Target, a DUF5753 domain-containing protein from Actinomycetes: MTSHHSKRAAPIYERTRRFRFYCPSLLPGIVQTESHTDTILRAIMRRRAIPDDIDEAVAVRMQRQRYLRGDRRYSIIVEESALRCGIGSADVWSGQLGHLLRVSTLPSVSLGVIPFGVGREAAWPVESFYMFDDAEVNVELVAGYLTVTQPREIGLYAQAFSELAALAVFGARARNLISEAVEATAMGDGEQT

Starting minibinder: MRKLTKTEKKRKFKIMEKAADWAKDLKEQLTDDQLIEMMKEFVEDFGIEYDDADVEKMRELLK

Backbone model:
Amino acid sequence: MTSHHSKRAAPIYERTRRFRFYCPSLLPGIVQTESHTDTILRAIMRRRAIPDDIDEAVAVRMQRQRYLRGDRRYSIIVEESALRCGIGSADVWSGQLGHLLRVSTLPSVSLGVIPFGVGREAAWPVESFYMFDDAEVNVELVAGYLTVTQPREIGLYAQAFSELAALAVFGARARNLISEAVEATAMGDGEQT
Amino acid sequence: MRKLTKTEKKRKFKIMEKAADWAKDLKEQLTDDQLIEMMKEFVEDFGIEYDDADVEKMRELLK
């Protein structure tokens, strides 16, 4: 997700009413703290040697988050492993997980977490994807983004999202998994080099 | 509403239960009618069609 910082991202967020995000590896940008976003974008820049206006890119992403509150709906499904990825210092990561807990109580946000150990015959992680109403799906690839606009193909992502949702937990159970990840971050803090 | 298979009916009810798990988290902030509307929107995000009988099931699940 975060390697694509198009200035066009704000217009799609303005016109979209229902967002469906599946994020198996990293938390979606819309729920990232400024510090976590900065850490991710700087890591991407170092790995790919992309010319940098990191401060501007962070600012754009933070402004986009104003759409998180209000009359738009976000349905977000993450894998439990995304809660355990721990990018950045322990303090940055713990802050990110705390922020996720706060966002999960917004009426505009449903946050599902697919727990470790659940049977995956019905659905397993293939790719991150971001659905904007039924108009567009963005898919993160190693080499860039795929923009899907064909209705039949969008329907396949809608079906995949629905199958993943059936494996996820929501509400208090999802918050318990996030809290466990917070606790795991604190226990591991003394072991980092 | 068209005829659903046994598997589709089970999946539909499972998604409705998840909608209730999510909506219950907001009980102190919202009225029952608002929670029902949220559950409707939740299940719509997962491609679930619902009728009045399904809405009554949603109300039961909130209790």

All structures and binding outcomes described here are computed predictions, not measurements.

## Mutant 1: I15V+F42V

The paired replacement I15V+F42V scores far below the starting design, which remains the current lead. In that design, I15 on binder helix 1 rests against target A165 and A166, and F42 on helix 2 against target S110 and F170. The mutant cannot be placed reliably on the target. Smaller side chains may leave these patches underfilled, but their separate effects are unresolved.

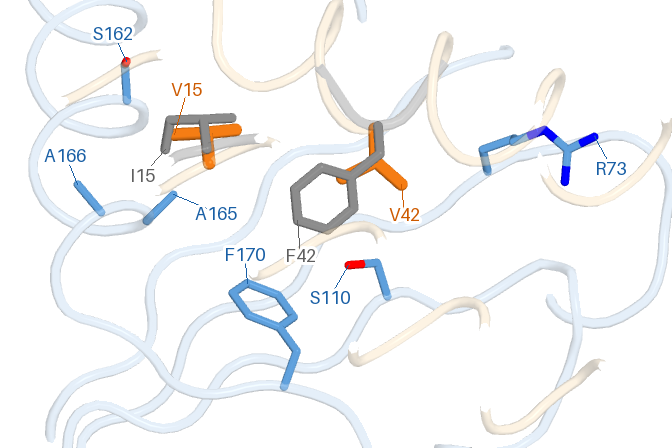
I15V+F42V near target S110, A165, A166 and F170, with old side chains in gray, new ones in orange and target residues in blue. The close-ups each come from a single predicted structure, whose polar contacts are dashed; some don't hold up in repeat predictions, and the text doesn't count them.

## Mutant 2: F46E

F46E gives a large predicted loss. The phenylalanine, on helix 2, lies against target I77, F161, S162, A165 and F170, and its backbone hydrogen-bonds to S162. No dependable binding position emerges with glutamate, probably because this mostly nonpolar site offers little to repay the cost of burying a charge.

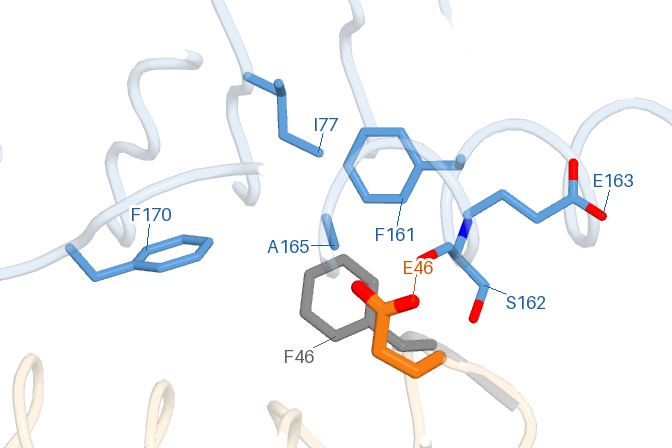
F46E laid onto the earlier design's pose, among target I77, F161, S162, A165 and F170.

## Mutant 3: R11Q

With R11Q, predicted binding is essentially unchanged, and the current lead keeps arginine. Either side chain at this helix 1 position hydrogen-bonds to target S162, suggesting that the positive charge is dispensable. The backbone of binder D45 also gains a hydrogen bond to target R20, without evident net benefit.

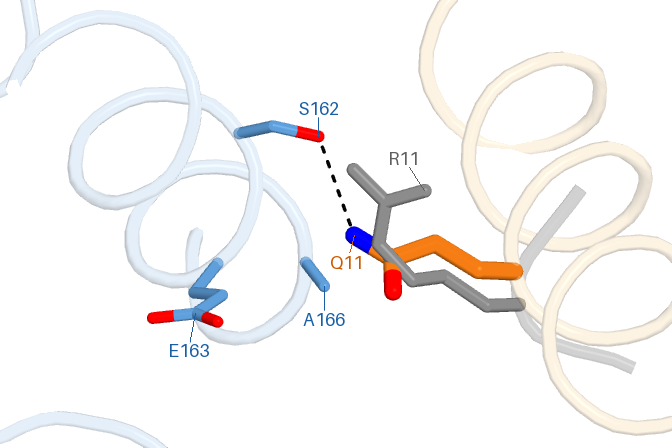
R11Q beside target S162, E163 and A166.

## Mutant 4: I15Q

The I15Q mutant is expected to be a weaker binder than the current lead. Isoleucine sits against target A165 and A166, whereas glutamine only grazes them and S162. Binder K18 also loses its packing against target A165. A polar amide appears to be a poor partner for the alanine methyl groups.

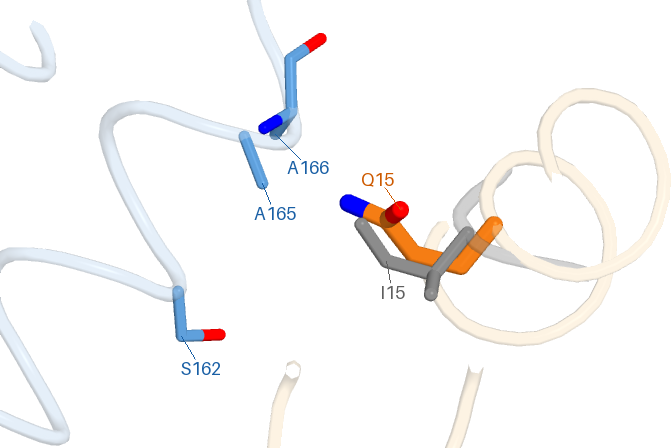
I15Q facing target S162, A165 and A166.

## Mutant 5: K14V+K18W

K14V+K18W, both on helix 1, scores far below the current lead. Binder K14 only brushes target A166, but K18 lies across target A165, A166 and F170 and hydrogen-bonds to the backbone of A166 and A168. The mutant yields no trustworthy complex. Disruption at position 18 is a plausible cause, although this pair does not isolate it.

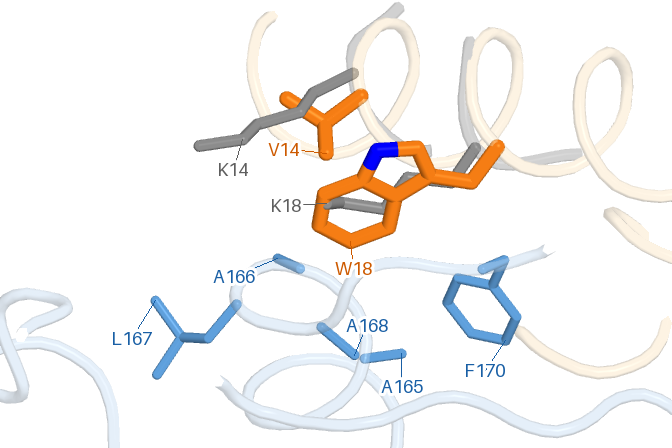
K14V+K18W with target A165, A166, L167, A168 and F170.

## Mutant 6: L26F

L26F gives a large predicted gain and becomes the current lead. Leucine at this helix 1 position contacts target T105 and P107; phenylalanine keeps those contacts and also reaches L106. The broader aromatic ring likely covers more of the surface where the target helix gives way to a loop.

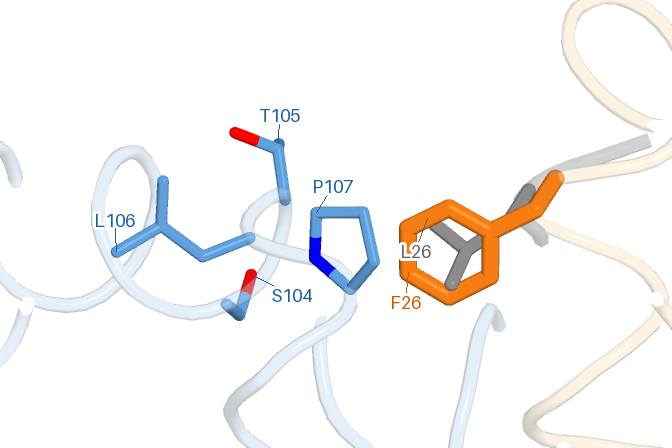
L26F alongside target S104, T105, L106 and P107.

## Mutant 7: I15T

Made on the new lead, I15T brings a predicted loss. Isoleucine touches target A166, while threonine makes no consistent contact. Binder R11, K18 and F46 also lose packing against target A166, A165 and S162, respectively. As with glutamine, added polarity seems unsuited to this position, and the shorter reach may contribute.

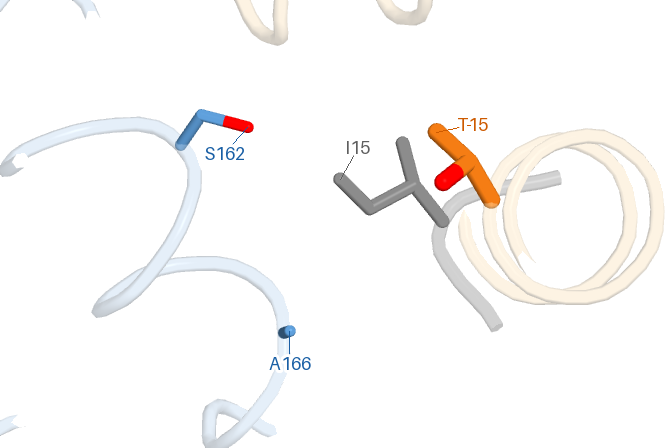
I15T near target S162 and A166.

## Mutant 8: K18I

The K18I mutant is expected to be a much weaker binder. Its placement on the target is uncertain, so new contacts cannot be assigned. Isoleucine's side chain cannot reproduce lysine's hydrogen bonds to the backbone of target A166 and A168, which suggests that nonpolar packing alone is insufficient here.

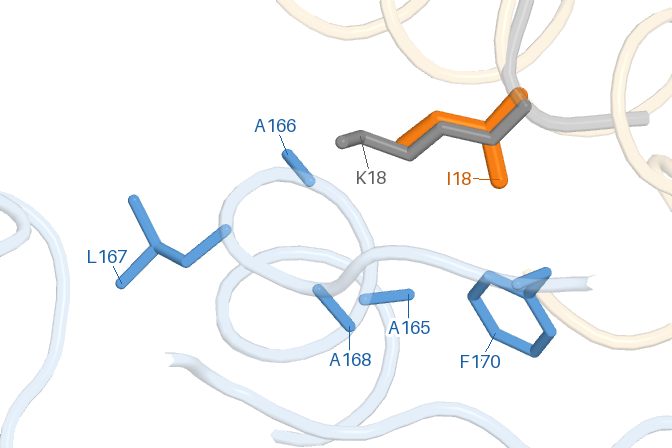
K18I beside target A165, A166, A168 and F170.

## Mutant 9: D21R

D21R scores far below the current lead. The aspartate, on helix 1, makes only glancing contact with target F170 and G171. Arginine puts a positive charge close to target R173, and binder F46 loses packing against target S162. Repulsion is the likely explanation, implying that charge can matter even at a position with little direct contact.

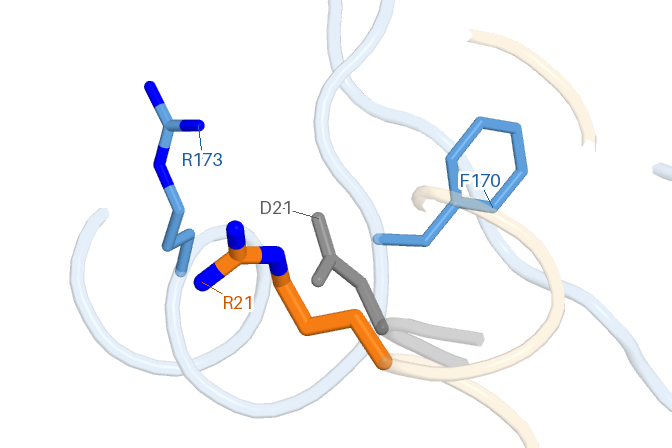
D21R with target F170 and R173.

## Mutant 10: W22N

A predicted loss follows from W22N. The helix 1 tryptophan lies against target strand residues V109 and S110 and hydrogen-bonds to the V109 backbone. Asparagine touches and hydrogen-bonds to S110 but no longer engages V109. The new bond apparently cannot make up for the large ring and its backbone interaction.

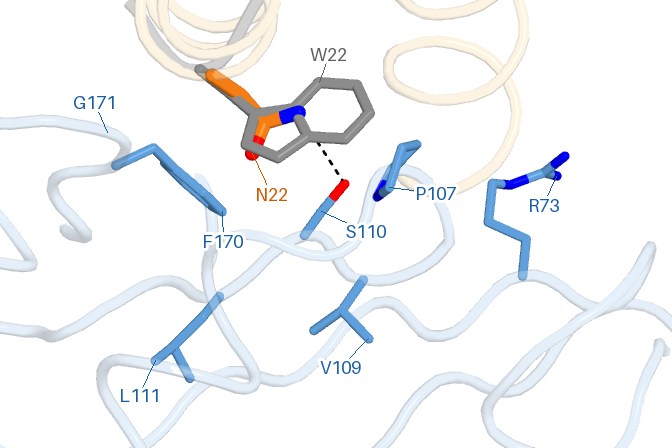
W22N amid target R73, P107, V109, S110 and F170.

## Mutant 11: D25N

The D25N mutant is expected to be a weaker binder than the current lead. Both side chains reach target G171 from helix 1, but aspartate's salt bridge with target R175 becomes a hydrogen bond with asparagine. Because the residues are similar in shape, the missing charge may account for this difference.

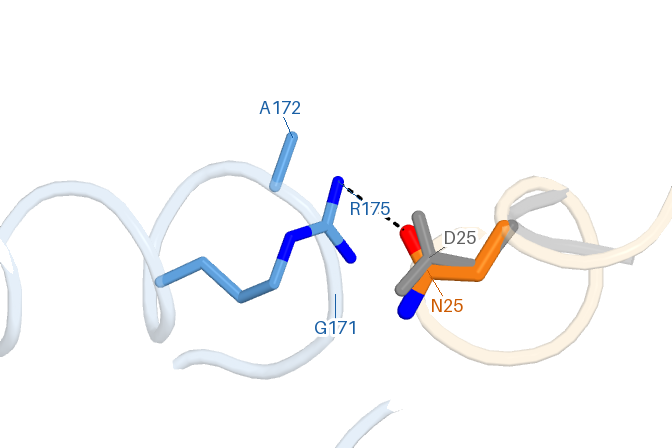
D25N next to target G171, A172 and R175.

## Mutant 12: K18N

K18N scores above the current lead and is carried forward with L26F. Asparagine hydrogen-bonds to the backbone of target A165 and A168, where lysine bonds to A166 and A168. It stays against F170 but gives up packing with A165 and A166. Elsewhere, binder R11 and K14 gain contact with target E163 and A166, respectively, while binder D45 loses packing against target S75. A short amide may meet the target backbone at less cost in flexibility than lysine does.

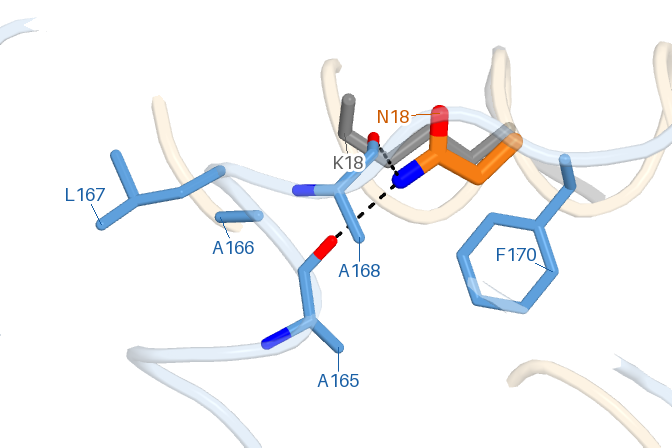
K18N facing target A165, A166, A168 and F170.

## Mutant 13: F26W

F26W scores about level with the current lead and is not retained. Tryptophan preserves phenylalanine's contacts with target L106 and P107 but loses T105. The site appears to accept either aromatic side chain, with no advantage from the extra bulk.

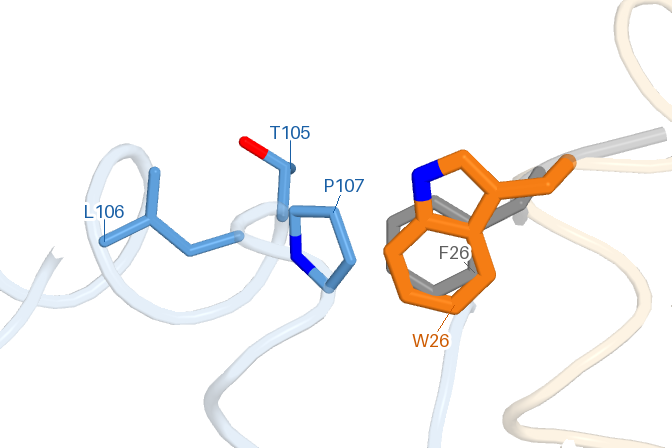
F26W beside target T105, L106 and P107.

## Mutant 14: I15P

For I15P, the result is a large predicted loss. Contact with target A165 and A166 disappears at this position. Binder R11 also loses its hydrogen bond to target S162 and its packing with E163 and A166, although binder D21 gains contact with target F170. Proline lacks the backbone NH needed for helical hydrogen bonding, so it may distort helix 1 as well as remove a nonpolar contact.

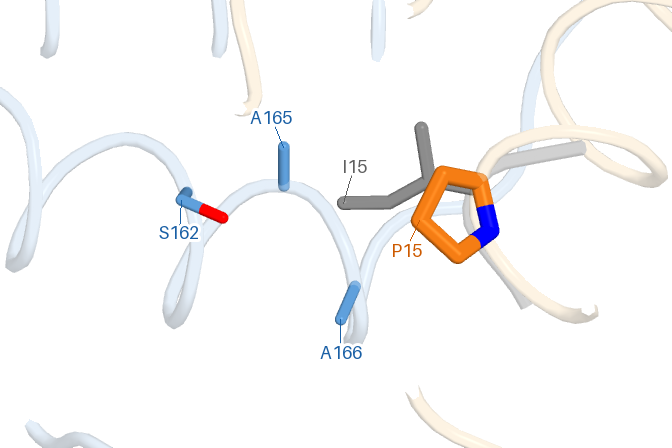
I15P near target S162, A165 and A166.

## Mutant 15: F13L+L30Y

F13L+L30Y yields a predicted gain, and both replacements join the current lead. Position 13, on helix 1, has no persistent target contact with either side chain. In the binder's loop, L30 likewise has none, but Y30 reaches target P107, while binder M38 loses its contact with that proline. Packing between the tyrosine and proline rings could explain the gain, but neither replacement is tested alone.

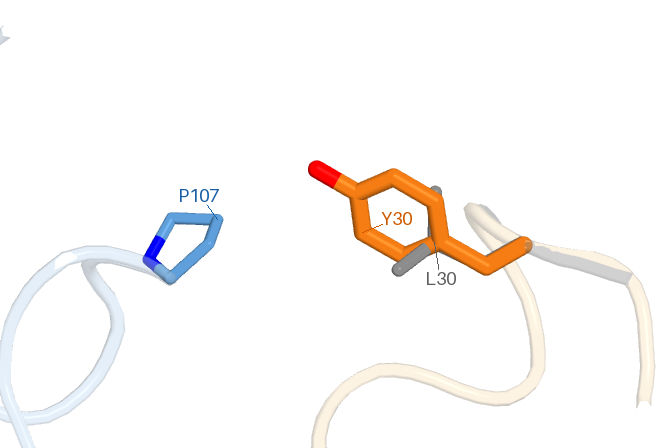
L30Y with target P107.

## Mutant 16: I15F+D45E

The I15F+D45E mutant is expected to be a weaker binder. F15 retains contact with target A165 and A166. On helix 2, E45 keeps the salt bridge to target R73 and the hydrogen bond to S75, but trades the R18 salt bridge for packing against R20. Binder R11 loses packing with target S162, E163 and A166, while binder D21 and F46 gain it with target F170 and S162, respectively. Either the lost salt bridge or a shift around the bulkier F15 could be responsible.

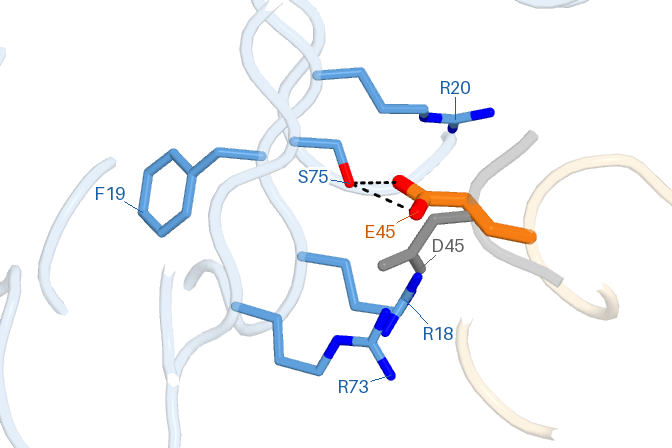
D45E among target R18, R20, R73 and S75.

## Mutant 17: K14L+D25G

K14L+D25G leaves predicted binding about the same, and the current lead stands. Like lysine, L14 touches target A166. G25 loses the salt bridge to target R175, and binder F46 loses contact with target I77. These contacts do not explain the neutral result, particularly given the predicted loss with D25N. Leucine may compensate, or the salt bridge may matter less than D25N suggests.

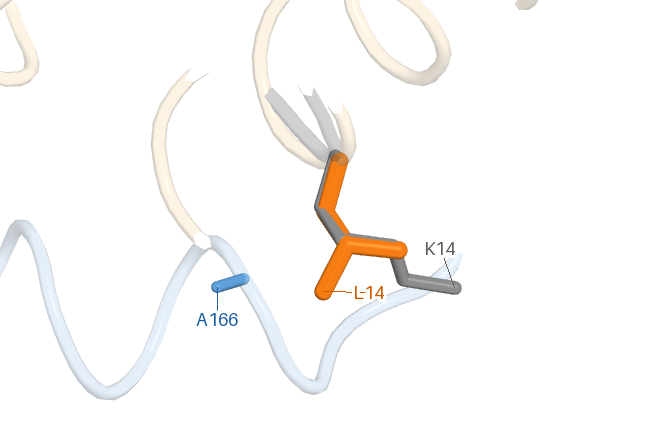
K14L next to target A166.

## Final design and target preferences

The best design overall carries F13L+K18N+L26F+L30Y. It is expected to be a much stronger binder than the starting design, and its interface is predicted with confidence.

Final sequence: MRKLTKTEKKRKLKIMENAADWAKDFKEQYTDDQLIEMMKEFVEDFGIEYDDADVEKMRELLK

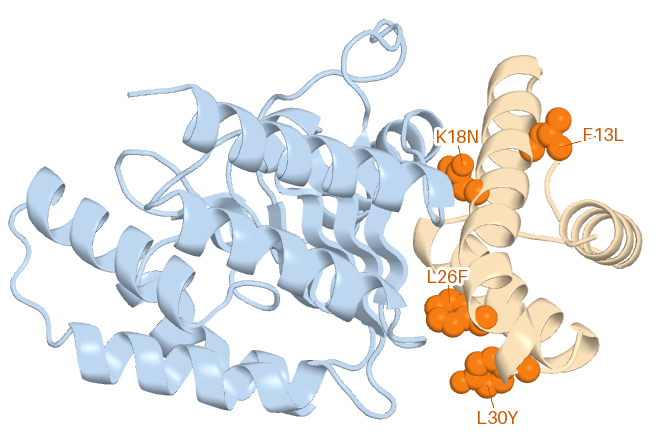
The whole final complex, with the target in pale blue, the binder in pale orange and side chains that differ from the start as orange spheres.

The predictions favor an interface built around aromatic side chains. Binder F46 occupies the nonpolar site formed by target I77, F161, A165 and F170, and binder W22 combines packing with a backbone hydrogen bond at target V109. Phenylalanine or tryptophan at position 26 covers target L106 and P107. Binder Y30 and F42 extend the aromatic surface, although the evidence for each comes only from paired replacements.

Near target A165 and A166, the preferred binder residues are isoleucine at position 15 and a side chain at 18 that hydrogen-bonds to the target backbone, with asparagine ahead of lysine. Position 11 accepts arginine or glutamine as a partner for target S162. Acidic binder residues complement the target's arginines: E41 pairs with R73, D45 with R18 and R73, and D25 with R175. Aspartate is favored over asparagine at 25, though glycine is tolerated alongside K14L.

The predictions argue against polar residues or proline at binder position 15, a nonpolar replacement such as isoleucine at 18, a positive charge at 21 beside target R173, a small polar residue in place of W22, and a negative charge in place of F46.